# Designing a helical minibinder against a putative pre-16S rRNA nuclease

The target was a putative pre-16S rRNA nuclease from Bacillota, possibly one domain of it: MIIMGVDLGHARTGIAVCDKREILASPVKVITAYTNEKVAAEAAALAKELRAEKIVVGLPRNMDGSEGESAQNARAFAAMLQESTGLPVVMQDERGTTVTAHGYLNETNVRGKKRKQTVDAVAAVIILQNYLDSTR

The starting binder had 66 residues: RTEEEYERDLEHYEKLLYSFGKILMKVARILGKDSPHYKTQLPLFKALFKNFFEIMEEMIELMESQ

The binder's two helices lay across a largely helical site. Binder Leu16, Phe20, Ile23 and Leu48 covered a hydrophobic stretch including target Val119, Val122, Val125 and Ile126. Target Leu24 to Pro27 formed one edge, and target Arg111, Arg115 and Asp133 offered charged partners.

All structures and effects on binding described here came from computation, not experiment. Each variant was built on, and compared with, the incumbent, the best design up to that point. Mutations always refer to the binder.

## Along the two helices

Arg1Met + Tyr13Phe + Lys26His seemed, in the prediction, to diminish affinity greatly. Arg1 and Lys26 had formed salt bridges with target Glu107 and Asp133, while Tyr13 had rested on target Leu105 and Val119. The variant could not be placed reliably. Losing two positive charges may have mattered, but the mutations were not separated.

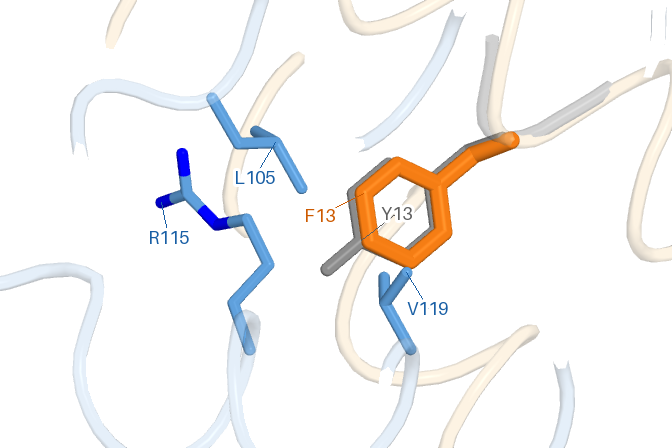
Tyr13Phe near target Leu105, Arg115 and Val119, with the old side chain gray, the new one orange and target residues blue. In every panel, a dashed line is a polar contact in that particular model; the text goes by what most predictions agree on, which may be fewer bonds.

After Lys26Arg + Gln41Asn + Glu57Gln, predicted affinity was far lower. Arginine preserved the charge at position 26, and Glu57 had had no stable partner. Gln41, on helix 2, had hydrogen-bonded to the backbone of target Ala25, which the shorter asparagine might struggle to reach. No dependable model of the complex emerged to check this.

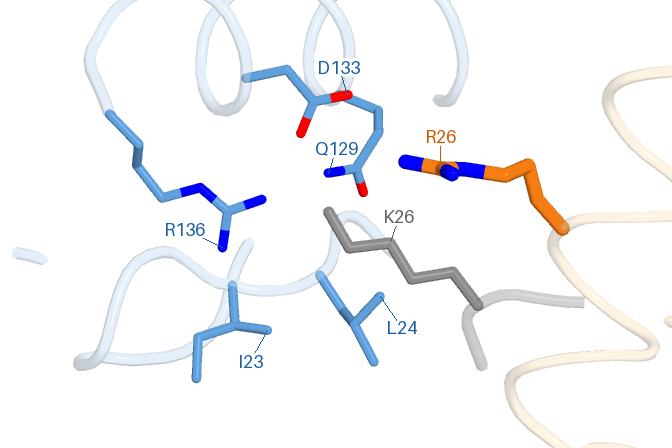
Lys26Arg, overlaid on the earlier design's pose, near target Leu24, Asp133 and Arg136.

With Ile23Leu + Lys26Phe + Leu48Glu, the binder was expected to show a large loss in affinity. Ile23 had met target Val125, Ile126 and Gln129, and Leu48 had covered target Thr118 and Val122. The new binding mode was uncertain, but removing a salt bridge and putting a carboxylate against a hydrophobic surface were both plausible costs.

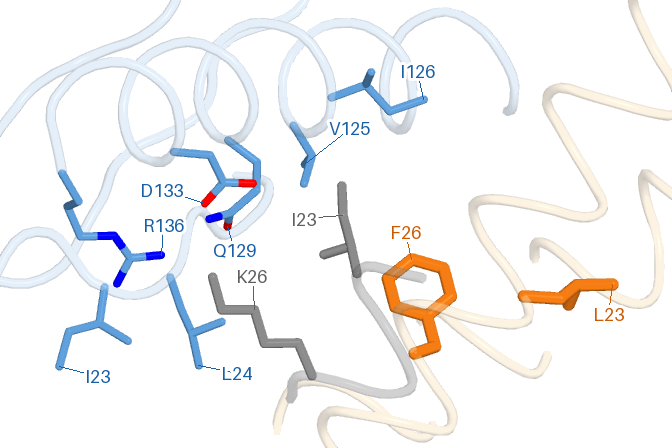
Lys26Phe and Ile23Leu, overlaid on the earlier design's pose, near target Val125, Ile126 and Asp133.

For Leu16Tyr + Ile23Leu + Val27Trp, the computed verdict was probably a large loss in affinity. Leu16 had sat against target Thr98 and Val119, and Val27 against target Leu24. Two bulky rings may have crowded these places, although no trustworthy arrangement was found.

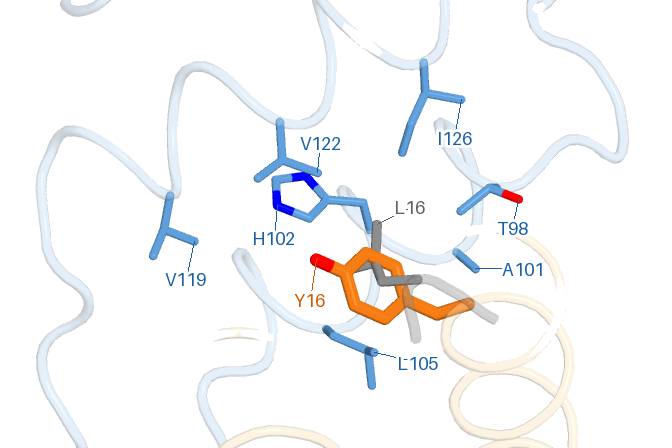
Leu16Tyr among target Thr98, Leu105, Val119 and Val122.

## Around target Leu24 and Asp133

What Val27Thr + His37Met + Ala47Glu did was boost predicted binding, and this variant became the incumbent. Thr27 kept valine's contact with target Leu24. His37 had only grazed target Ser26, whereas the flexible, nonpolar Met37 lay against both Leu24 and Ser26. Glu47 made fuller contact with target Thr118 than alanine had.

Elsewhere, binder Leu16 shifted from target Thr98 toward Val122, and binder Thr40 replaced Gln41 against target Pro27. Binder Ser19 gained a hydrogen bond to target Thr98 as binder His12 lost one. Better coverage of the edges may explain the gain, but no single mutation could be credited.

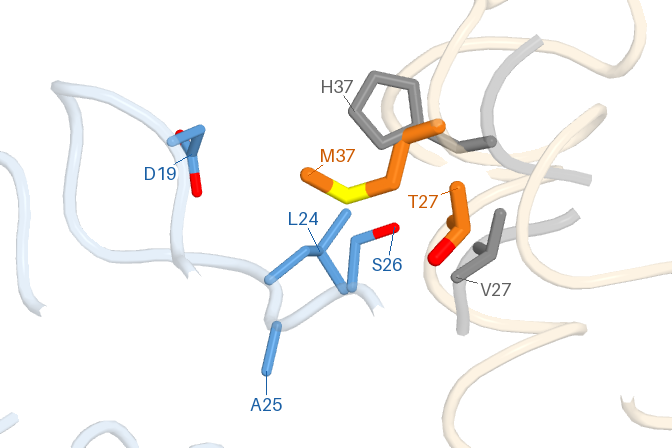
His37Met and Val27Thr beside target Leu24, Ala25 and Ser26.

Relative to the incumbent, Lys26Arg alone made a better predicted binder, and it was carried forward. Arginine gave up lysine's contact with target Leu24 but kept the salt bridge to Asp133, despite lying near the like-charged Arg136. The hydrogen bond to target Thr98 passed back from binder Ser19 to His12. The broad guanidinium group may pair better with aspartate. This result also pointed toward Gln41Asn or Glu57Gln as the earlier liability, although the background had changed.

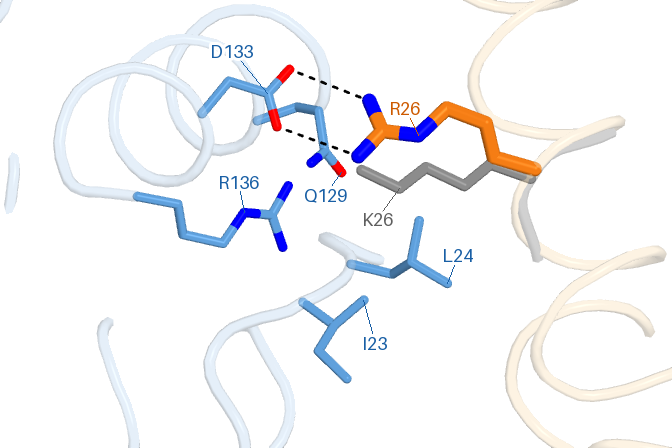
Lys26Arg near target Leu24, Gln129, Asp133 and Arg136.

Leu16Met + Arg26Leu + Leu48Lys seemed to diminish modelled affinity sharply. Leu16 had by now been touching target Thr98, Val119 and Val122. Leucine at 26 could not pair with target Asp133, and lysine at 48 brought charge to a position facing target Val122. Either might have hurt, but the complex was too uncertain to tell.

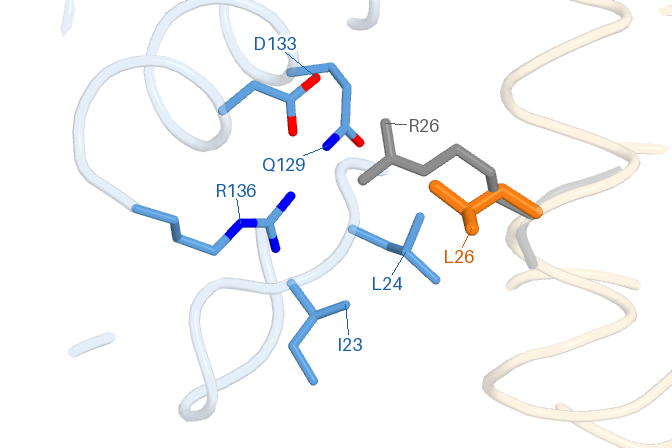
Arg26Leu, overlaid on the earlier design's pose, near target Asp133 and Arg136.

## Binder Gln41 and the start of helix 1

After Gln41Asn + Glu57Gln + Leu62Phe, computed affinity was much lower. Asn41 lost the hydrogen bond to target Ala25 and only brushed Ala25, Ser26 and Pro27. Positions 57 and 62 had no lasting target contact before or after, while binder Arg1 came near the like-charged target Arg115. Shortening residue 41 was the most visible suspect.

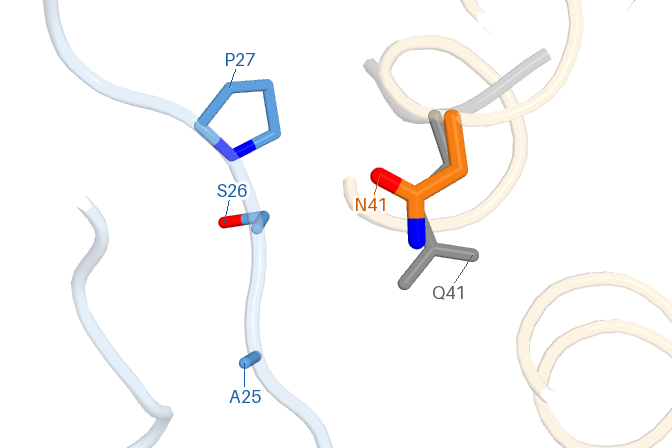
Gln41Asn beside target Ala25, Ser26 and Pro27.

With Glu5Gln + Ile30Val + Gln41Asn, the binder was predicted to show a loss in affinity. Gln5 gained contact with target Asn106, and position 30 still only skimmed target Ile23. Binder Arg8 left target Tyr104, and binder Arg1 again approached target Arg115. Here Asn41 did keep the hydrogen bond to target Ala25, so breaking that bond could not explain every loss involving asparagine.

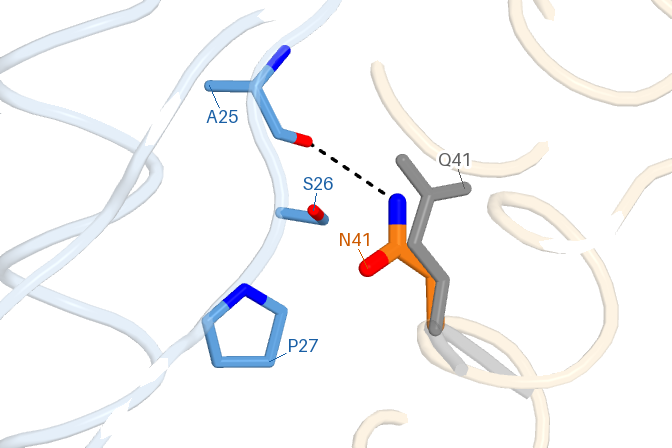
Gln41Asn facing target Ala25, Ser26 and Pro27.

For Asp9Met, the prediction was probably no real difference, and Asp9 stayed. Both side chains leaned on target Leu105. This helix 1 position apparently needed neither a negative charge nor a greasier surface.

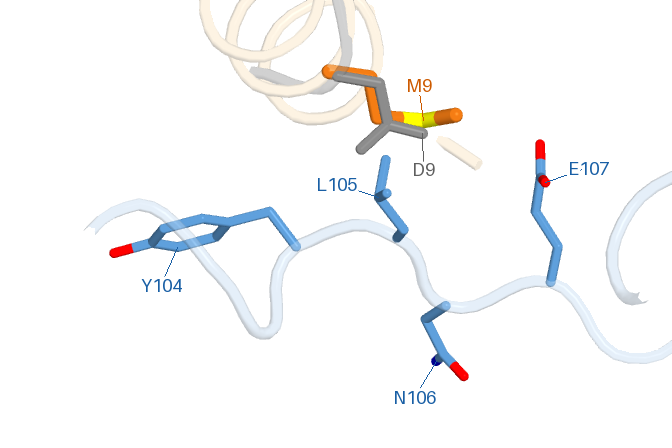
Asp9Met near target Tyr104, Leu105, Asn106 and Glu107.

What Asp9Met + His12Ser + Gln41Asn did was greatly reduce predicted binding. Met9 reached target Asn109 as well as Leu105. Ser12 touched target Ala101 and Leu105 but lacked histidine's hydrogen bond to the Thr98 backbone, and Asn41 lost the bond to target Ala25. New hydrogen bonds from binder Arg1, Glu5 and Tyr13 evidently did not compensate. Since Asp9Met alone had been neutral, the two shortened side chains were the likelier cause.

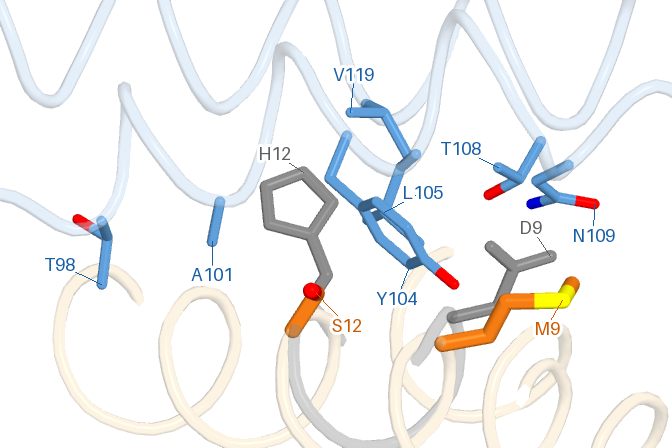
His12Ser and Asp9Met near target Thr98, Ala101, Leu105 and Asn109.

## Facing target Pro27, Leu24 and Val122

Relative to the incumbent, Thr27Val + Leu44Tyr + Ile55Asn made a far poorer predicted binder. Position 27 still met target Leu24, and position 55 remained marginal to target Arg115. Leu44 had nestled among target Pro27, Thr118, Ala121 and Val122; tyrosine kept all but Thr118. Helix 1 also lost its links to target Thr98 and Leu105, and binder Tyr13 left target Val119. The larger ring may have displaced the binder, though it was not tested alone.

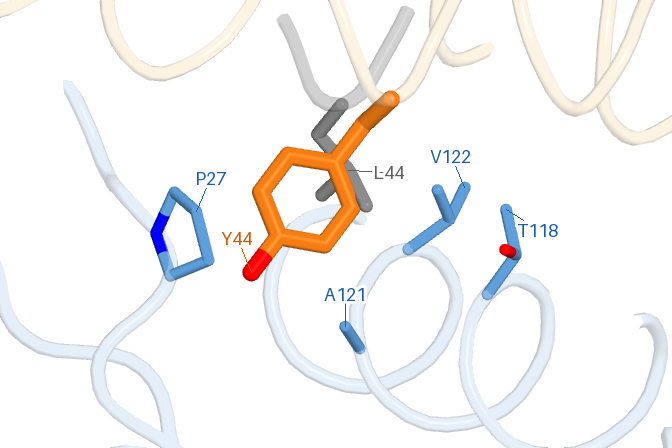
Leu44Tyr among target Pro27, Thr118, Ala121 and Val122.

Thr40Ala seemed to leave predicted affinity intact, and Thr40 was retained. Alanine still touched target Pro27, and binder Met37 added a contact with target Ala25. A methyl group apparently sufficed here.

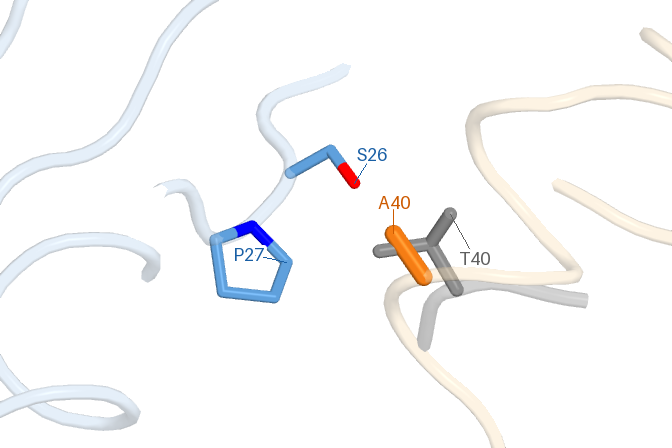
Thr40Ala beside target Ser26 and Pro27.

After Leu44Lys, expected affinity was far lower, and the binder had no reliable placement. This single mutation replaced the leucine seated among target Pro27, Thr118, Ala121 and Val122. Those residues offer no countercharge, so burying lysine there was probably costly. Together with the tyrosine variant, this suggested a need for a compact nonpolar side chain.

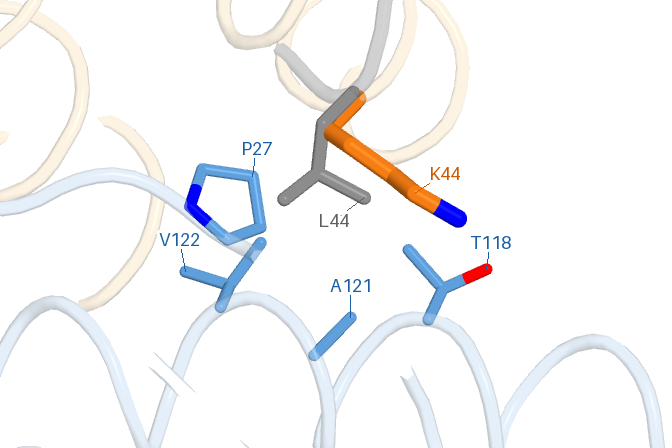
Leu44Lys among target Pro27, Thr118, Ala121 and Val122.

With Leu31Ile, the binder was predicted to show about the same affinity as the incumbent, which kept Leu31. Both isomers contacted target Leu24, so the position of the branch appeared to matter little at this edge.

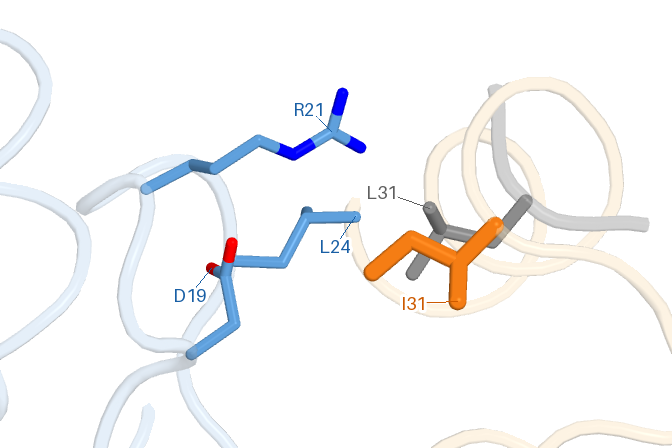
Leu31Ile near target Asp19, Arg21 and Leu24.

For Leu16Phe, the computed verdict was probably a large loss in affinity. Phenylalanine kept leucine's partners, target Thr98, Val119 and Val122, and added Ala101, His102, Leu105, Ala123 and Ile126. However, binder His12 lost its hydrogen bond to the target Thr98 backbone. The many new neighbors may have reflected crowding, an inference consistent with the earlier variant containing Tyr16. Touching more of the target did not guarantee a better prediction.

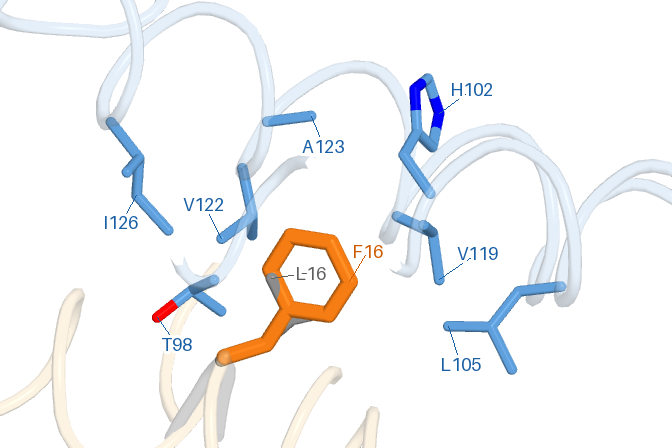
Leu16Phe among target Thr98, His102, Leu105, Val119, Val122, Ala123 and Ile126.

## What the target asks of a binder

The best design carried Lys26Arg + Val27Thr + His37Met + Ala47Glu. Its interface was modelled with confidence, and it was predicted to bind far better than the start: RTEEEYERDLEHYEKLLYSFGKILMRTARILGKDSPMYKTQLPLFKELFKNFFEIMEEMIELMESQ

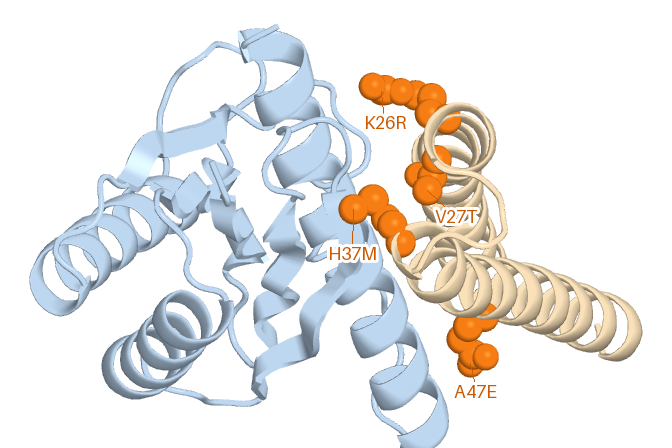
The final complex, with the target pale blue, the binder pale orange and side chains differing from the start as orange spheres.

The predictions favored a hydrophobic center, with binder Leu16, Phe20, Ile23, Leu44 and Leu48 covering the target from Thr118 to Ile126. Single mutations argued against phenylalanine at 16 and lysine at 44. Tyrosine at either position, and charge at 48, also fared badly, but only in combinations.

Around that center, the predictions favored arginine at binder position 26 for target Asp133, and the group of Thr27, Met37 and Glu47 along the edges. Binder His12 and Gln41 reached the target backbone, and every variant that shortened either lost ground, though always alongside other mutations. Binder Glu54 and Glu58 paired with target Arg115, and Glu58 also with Arg111, but neither was varied. Binder positions 9, 31 and 40 each tolerated a substitution without predicted gain. Overall, the models favored a snug aliphatic fit at 16 and 44, no buried charge, and polar side chains long enough to reach their partners.